Q: The target is the CarD-like/TRCF RNAP-interacting domain-containing protein from Bacillales.

Target sequence: MFEIGDVVIYSEHGLCKIDDICKKELFGETRLYYVLHPLGEQTLKISTPVDGKKKRIMRTMNREEAVELMDVFGKPGIDWVDDPKHRARAYQALVQSGDRQKIAEVAGALMDKKLNTDQKIYDQDRKILNHVQSILFRELSMALGISIDEVADQVEERILAATPQ

Starting nanobody: QVQLVESGGGLVQPGGSLRLSCAASGRTFDDDTTNWVRQPPGKGLEWVSGIDNDDDTITYADSVEGRFTIIRDNDKKMVYLQMTSLKTEDTAVYYCARTLSRAFLDRYEGQGTQVTVSS

Backbone model:
């Protein structure tokens, strides 16, 4: 159980702070809720049941977990889907899963495509990559104790080192 | 395949109330989050509120908290946005959407419903 003031990972919103733990009556039921907001965006208020059916809240990574996750970028990415609409749907579903390894694989695939072409990527690809970078790279930055720019540089290095010439 | 249809907009005076409806059909209603987003005149999309159709997770923008209430009716596969204490700033086209997150907002699933708050 998390405490007020804890920084957690909440679903697709990324790093959030727990502002309160309180009872709320919703839909004819009284339940205990976490009240939280995304870090960097204080204009949203999220209320989620403490005993909810879905595991939406995760603790932040420790350093050892972050080091292991960085290794994902040195491996072959997920399969590229040629059709942009199908690719967007597939990648959004993986990001929604909350699985850090799958999210890193999506980021790796999109970055690899961007690095191997001098052309801009599709708008949907850019939106997905920006979202994942704003969440996953910030979490890696915090766990590794380095800047987000340093995380991005290290990820790029690993992708380039894995790419055949 | 789920389709979302918005209704309930109209012209109202400041301080008034409206209830927007979002009708959903298809097998994925229970697995998805339903979101209300709005587009004020000449501006981009703003997230207003969201509700998970399978649990009791809810989200509000601070600008509408305490004035707007999101309501789910799983039997009718309906999501509502009860708006009270309306302000001229609330004037916008309101959309409901199944978007995965704020970063992936996609309003193409519906035509939206116009809310105009004017003296």
């Amino acid at each position: 159980m998390f405490e007020i003031g804890d920084v957690v990972i909440y679903s697709e919103h990324g790093l959030c702070k727990i502002d309160d733990i309180c009872k709320k009556e919703l839909f004819g039921e009284t339940r205990l809720y976490y009240v939280l907001h995304p870090l960097g965006e204080q204009t949203l208020k999220i209320s989620t049941p403490v005993d909810g059916k879905k595991k939406r809240i995760m603790r932040t990574m420790n350093r050892e977990e972050a080091v292991e996750l960085m290794d994902v970028f040195g491996k072959p990415g997920i399969d590229w889907v040629d059709d942009p609409k199908h690719r967007a749907r597939a990648y959004q579903a993986l990001v929604q899963s909350g699985d850090r390894q799958k999210i890193a694989e999506v980021a790796g695939a999109l970055m690899d495509k961007k690095l191997n072409t001098d052309q801009k990527i599709y708008d949907q690809d850019r939106k997905i990559l920006n979202h994942v970078q704003s969440i996953l790279f910030r979490e890696l930055s915090m766990a590794l104790g380095i800047s987000i720019d340093e995380v991005a540089d290290q990820v790029e290095e690993r992708i380039l080192a894995a790419t055949p010439q | 395949q789920v389709q979302l249809v918005e209704s309930g907009g109209g012209l109202v005076q400041p301080g008034g109330s409206l209830r927007l409806s979002c009708a959903a059909s298809g097998r994925t209603f229970d697995d998805d989050t339903t979101n209300w987003v709005r587009q004020p005149p000449g501006k981009g999309l703003e997230w207003v509120s969201g509700i998970d159709n399978d649990d009791d997770t809810i989200t509000y923008a601070d600008s509408v908290e305490g004035r707007f209430t999101i309501i789910r009716d799983n039997d009718k596969k309906m999501v509502y946005l009860q708006m009270t204490s309306l302000k001229t700033e609330d004037t916008a086209v309101y959309y409901c959407a199944r978007t995965l997150s704020r970063a992936f907002l996609d309003r193409y699933e519906g035509q939206g419903t116009q809310v105009t708050v004017s003296s």

A: Every structure and outcome here is a computational prediction, with no experiment to confirm it.

Q: Numbering each chain sequentially, what do D55R and T57R do to the nanobody?

A: Predicted affinity falls. Binder D55 forms a salt bridge with target R56, while binder T57 rests against target T48 and hydrogen-bonds to it. The mutant cannot be placed reliably. Repulsion from target R56 is plausible, but the two substitutions' effects cannot be separated. The starting sequence remains the working design.

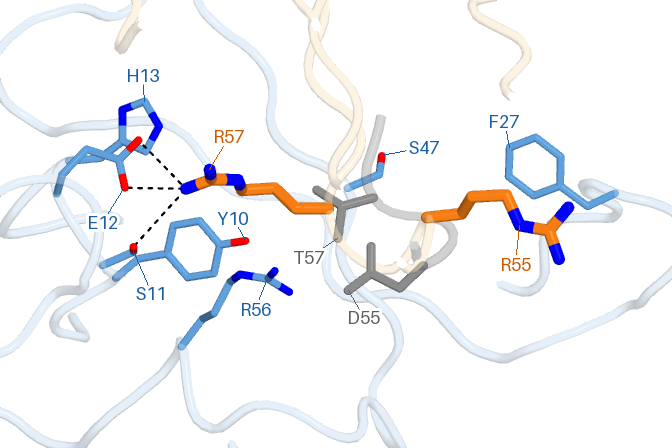
D55R and T57R near target Y10, S47 and R56, with old side chains gray, new ones orange and target residues blue. In every panel, a dashed line is a polar contact in that particular model; the description keeps to bonds found in a majority of the models.

Q: What about T57P alone?

A: Predicted binding is much weaker, and the substitution is dropped. No dependable complex emerges. Proline lacks threonine's hydroxyl and backbone NH and restricts the chain's shape, so it may disrupt the hydrogen bonding and fit at target T48.

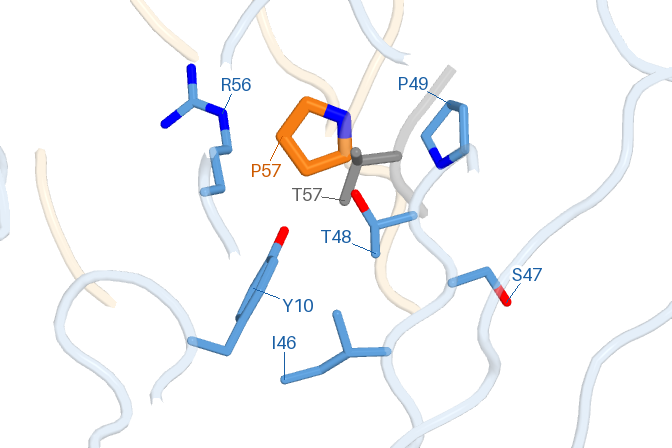
T57P beside target S47, T48 and P49.

Q: How does L100D fare?

A: Predicted affinity is about the same, so leucine stays. Binder L100 only grazes target E12, Q92 and Q96. Aspartate puts a like charge near that glutamate, and binder D52 stops packing against target R56, yet the design tolerates both changes. Position 100 seems peripheral here.

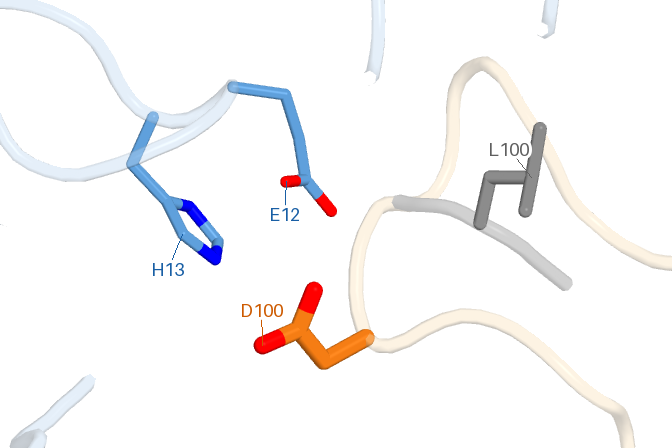
L100D near target E12 and H13, with the old binder overlaid on the new pose.

Q: And R102G?

A: This mutant is inferior by the score and is set aside. Binder R102 lies against target L44, whereas the glycine version has no reliable placement. Removing the side chain probably costs contact surface and may loosen the loop.

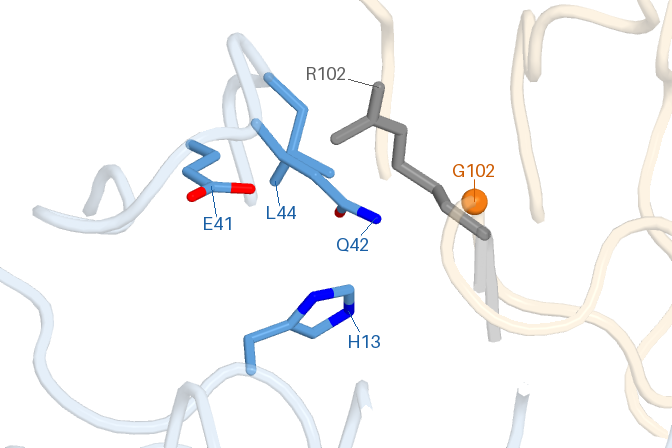
R102G with target H13, E41, Q42 and L44.

Q: What happens with S101R?

A: Predicted affinity falls, and serine is retained. Binder S101 sits against target E12, so arginine might seem to offer a salt bridge, but the mutant's position on the target is uncertain. There may be too little room for so long a side chain.

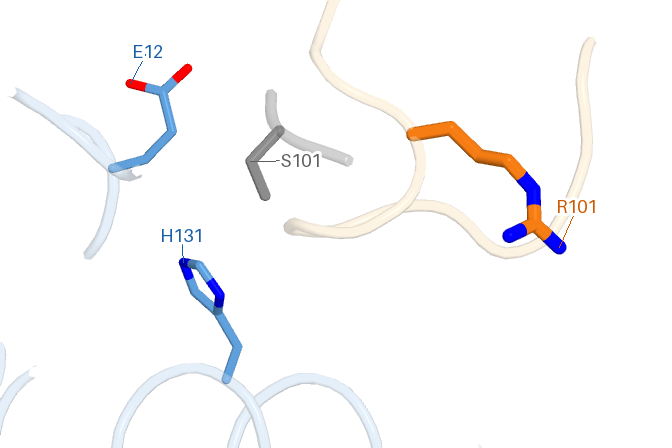
S101R near target E12 and H131, with the mutant overlaid on the earlier design's pose.

Q: What does F104N do?

A: Predicted binding is weaker, so phenylalanine stays. Binder F104 nestles against Q92, V95 and I128 on the target's helices. The mutant yields no trustworthy arrangement, but a small, polar asparagine is presumably a poor cover for this largely nonpolar patch.

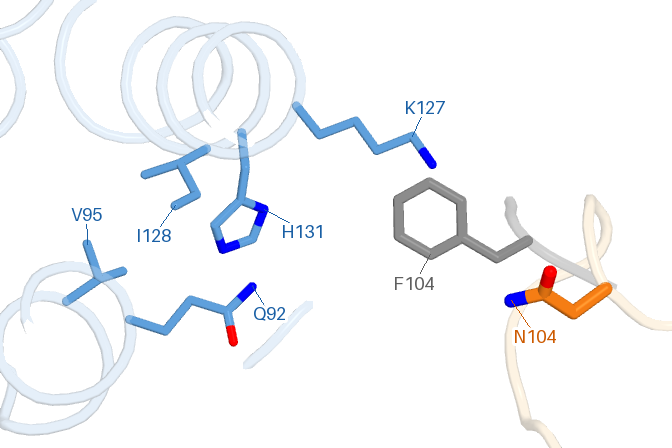
F104N facing target Q92, V95, I128 and H131.

Q: How about R102F?

A: Predicted affinity rises, and this becomes the working design. Where arginine leans on target L44, phenylalanine meets target H13. Binder D52 also loses its packing against target R56. A ring may suit the surface around the histidine better than a flexible, charged chain does.

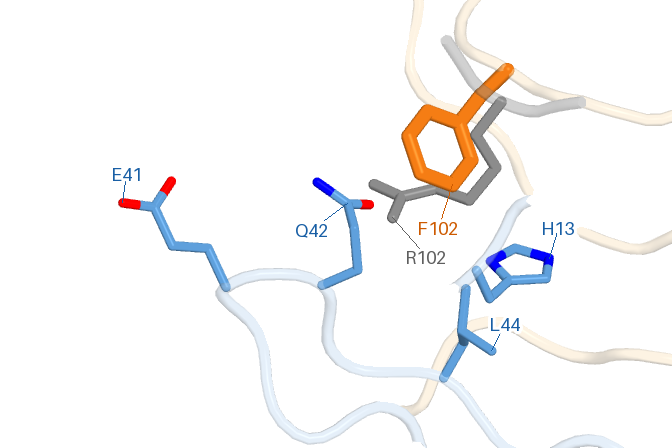
R102F among target H13, Q42 and L44.

Q: What comes of D52K with F102L?

A: Predicted binding is essentially unchanged, and neither is kept. Binder D52 forms salt bridges with target K54 and R56. Lysine instead pairs with target E12 and lies against R56 despite their like charges. Binder L102 gives up the ring's contact with target H13 and finds no lasting partner. Both substitutions may be harmless, or their effects may cancel.

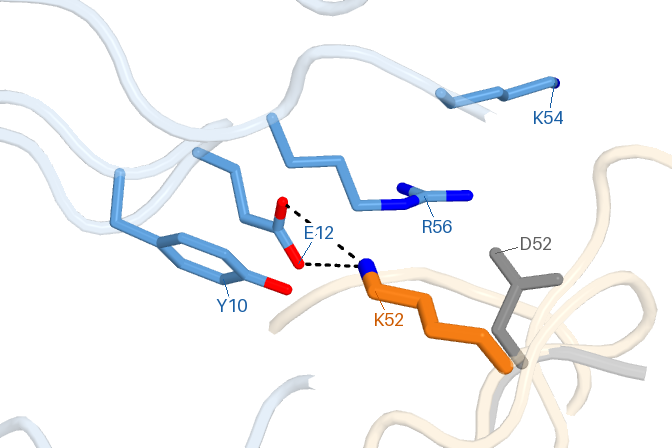
D52K with target Y10, E12, K54 and R56.

Q: What is the effect of D55L?

A: Predicted affinity falls sharply, so aspartate remains. Leucine is of broadly similar shape but cannot form the salt bridge with target R56, and the mutant finds no convincing placement. This single substitution suggests that the negative charge matters.

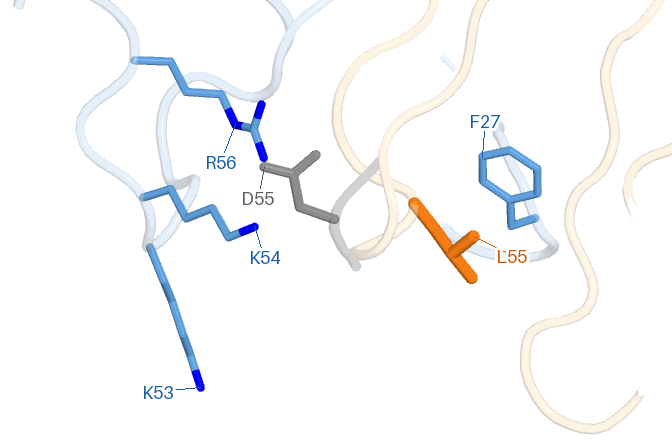
D55L near target F27, K53, K54 and R56.

Q: And T57E together with L100N?

A: The pair is far inferior by the score and is discarded. In the working design, binder T57 hydrogen-bonds to target T48 and binder L100 touches target E12. The mutant's contacts are too uncertain to describe. Since position 100 tolerates aspartate, the longer, charged residue at 57 is the likelier cause, though it is not isolated.

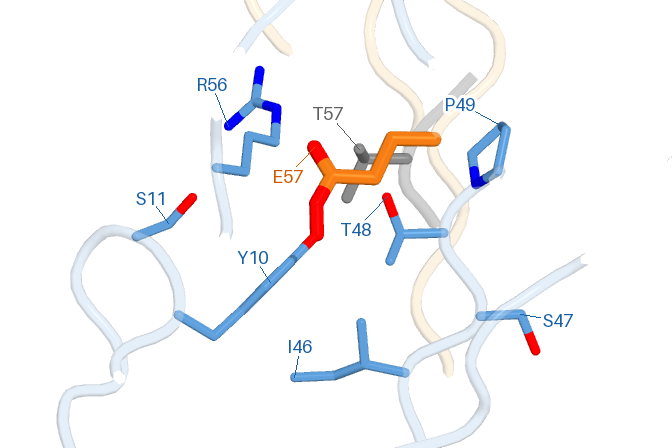
T57E beside target Y10, T48 and R56.

Q: How do D52Y and T57S perform?

A: Predicted binding is stronger, and both enter the working design. Binder Y52 exchanges the salt bridges with target K54 and R56 for a hydrogen bond to target S11 and packing against R56. Binder S57 preserves threonine's contacts with target T48, suggesting that a small hydroxyl side chain suffices.

Elsewhere, binder D54 gains a salt bridge with target R56, and binder A103 a backbone hydrogen bond to target Q124. Target H131 now touches binder S101 instead of A103 and F104, while binder D62 leaves target L44. Neither substitution can take the credit alone.

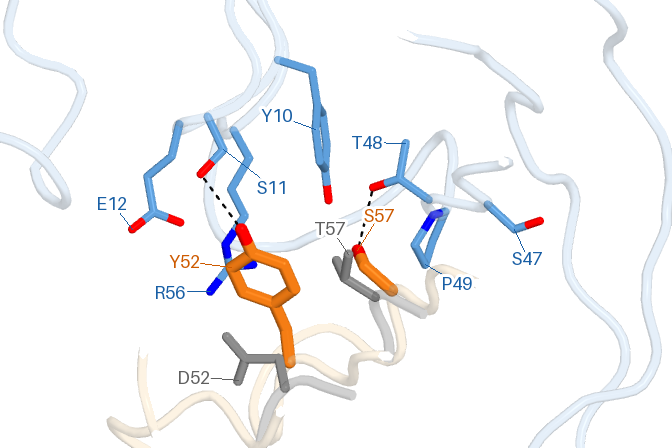
D52Y and T57S with target S11, E12, T48 and R56.

Q: What does D55I give?

A: Predicted binding is far weaker, and it is not adopted. Isoleucine still touches target R56, but the salt bridge is gone. Binder S101 and F104 gain contacts with target H131, while binder A103 and F104 lose target I128 and Y91, respectively. As with leucine, nonpolar bulk appears unable to replace the charge.

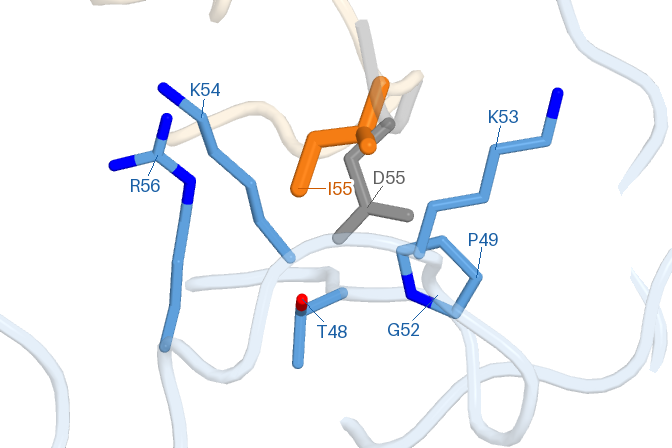
D55I near target K53, K54 and R56.

Q: How does F104N behave in this working design?

A: Predicted affinity falls here too, so the ring stays. Binder F104 contacts target Y91, Q92 and I128, whereas asparagine holds on to nothing consistently. Its binder neighbors L100, S101 and A103 lose contacts as well, although F102 gains one with target H131. The ring at 104 may help seat the whole loop.

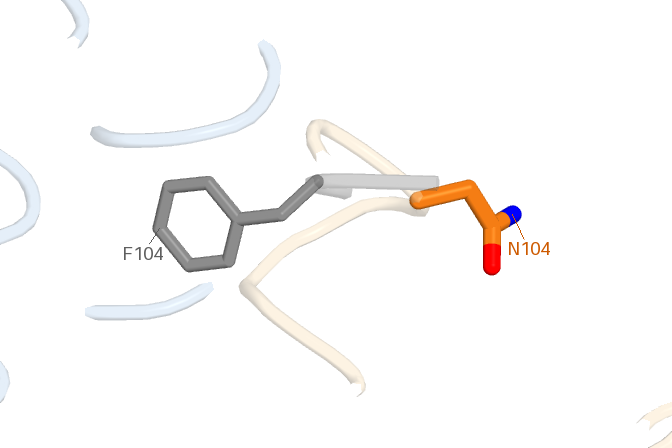
F104N, with the old binder overlaid on the new pose and no target residue near enough to draw.

Q: What about I58M?

A: It is superior by the score and is carried forward. Both residues lie against target L26 and F27 and share a backbone hydrogen bond with target S47, so the local contacts do not explain the gain. Farther away, binder D62 hydrogen-bonds to the backbone of target L44 and replaces binder E65 in a salt bridge with target K45. Binder F102 picks up target H13, while binder S101 and A103 lose their links to target H131 and Q124.

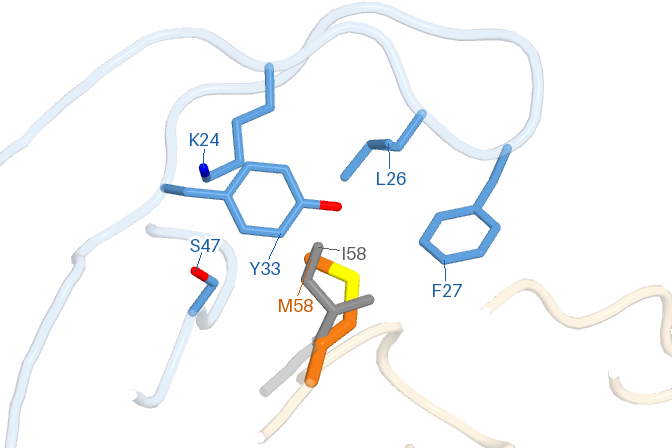
I58M among target K24, L26, F27, Y33 and S47.

Q: What happens when F29Y, D56Q, F102Y and A103P are combined?

A: Predicted affinity rises, and all four join the working design. Binder position 29 has no persistent target contact either way. Binder D56 touches target F27 and pairs with R31 but sits near the target's negative E29. Glutamine trades all this for a backbone hydrogen bond with target Y33. Binder Y102 keeps target Q42 and L44 while losing H13 and H131, and binder P103 rests on target H131 as alanine does.

Binder D73 also reaches target F27, and binder S101 hydrogen-bonds to target E12 and Q96. Less repulsion or a stiffer loop could help, but the individual contributions are unknown.

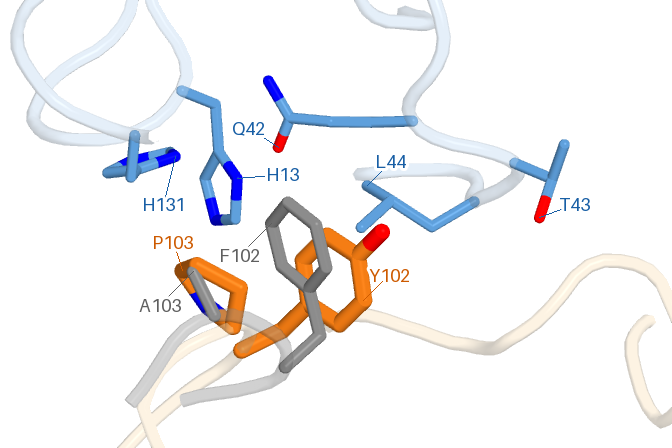
F102Y and A103P with target H13, Q42, L44 and H131.

Q: How does Y52D with T99N compare?

A: Predicted affinity holds about level, leaving the working design as it is. Binder Y52 here hydrogen-bonds to target E12 and lies against R56. Aspartate keeps that packing and restores salt bridges with target K54 and R56, and binder S57 gains a hydrogen bond to that arginine. However, binder D54 and D62 lose salt bridges with target R56 and K45, which may offset the gains. Either residue at 99 only brushes target Q96.

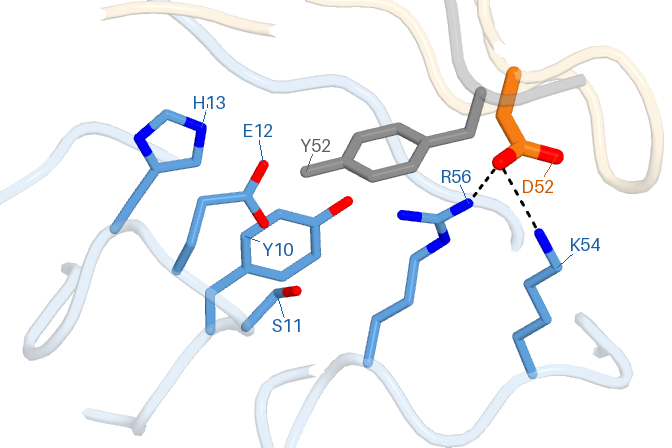
Y52D near target E12, K54 and R56.

Q: And Y102V with R107Y?

A: Predicted binding is much weaker, and both are rejected. Binder Y102 sits against target Q42 and L44, and binder R107 lies near the like-charged target R89. Tyrosine would remove that repulsion, yet the mutant has no credible placement. Valine may be too short to fill the site at 102, though harm from the substitution at 107 cannot be excluded.

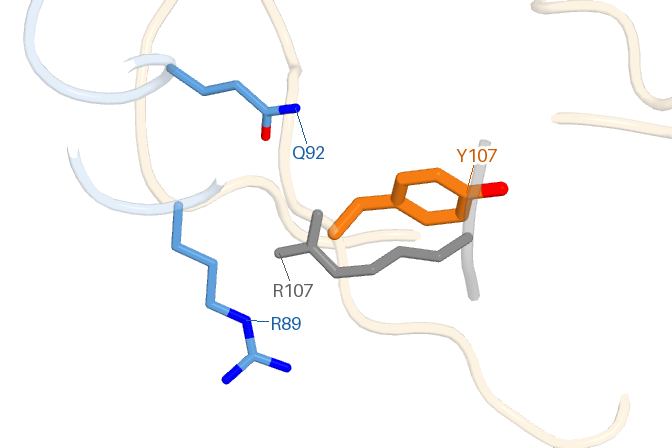
R107Y near target R89 and Q92, with the mutant overlaid on the earlier design's pose.

Q: Which design is best overall?

A: It is the one carrying F29Y, D52Y, D56Q, T57S, I58M, R102Y and A103P. It is far superior to the start by the score, and its interface is predicted with confidence.

Final sequence: QVQLVESGGGLVQPGGSLRLSCAASGRTYDDDTTNWVRQPPGKGLEWVSGIYNDDQSMTYADSVEGRFTIIRDNDKKMVYLQMTSLKTEDTAVYYCARTLSYPFLDRYEGQGTQVTVSS

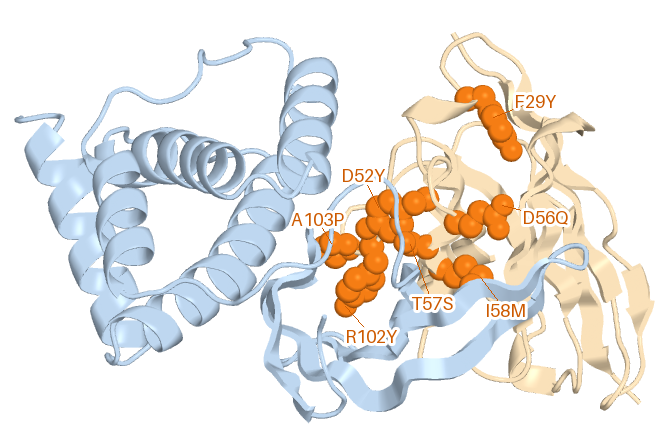
The whole final complex, with the target pale blue, the binder pale orange and side chains that differ from the start as orange spheres.

Q: What does this target want from a binder?

A: The predictions favor an aspartate at binder position 55 to pair with target R56, with binder D54 alongside at the same basic patch. They also favor a small hydroxyl residue at 57 against target T48. Next to it, binder residues 58, 60 and 62 make backbone hydrogen bonds with target S47, K45 and T43, and methionine is preferred to isoleucine at 58.

On the target's helices, they favor a large nonpolar side chain such as binder F104 against Q92, V95 and I128. In the same binder loop, serine outperforms arginine at 101, and the best designs have an aromatic residue at 102 near target H13, Q42 and L44, although leucine is tolerated alongside D52K. Binder position 52 appears adaptable, perhaps because both acidic and basic target residues are within reach.

The clearest things to avoid, by these predictions, are nonpolar replacements at binder 55, proline at 57, arginine at 101, glycine at 102 and asparagine at 104. Long, charged residues at 57 and valine at 102 also look unfavorable, though that evidence comes only from paired substitutions.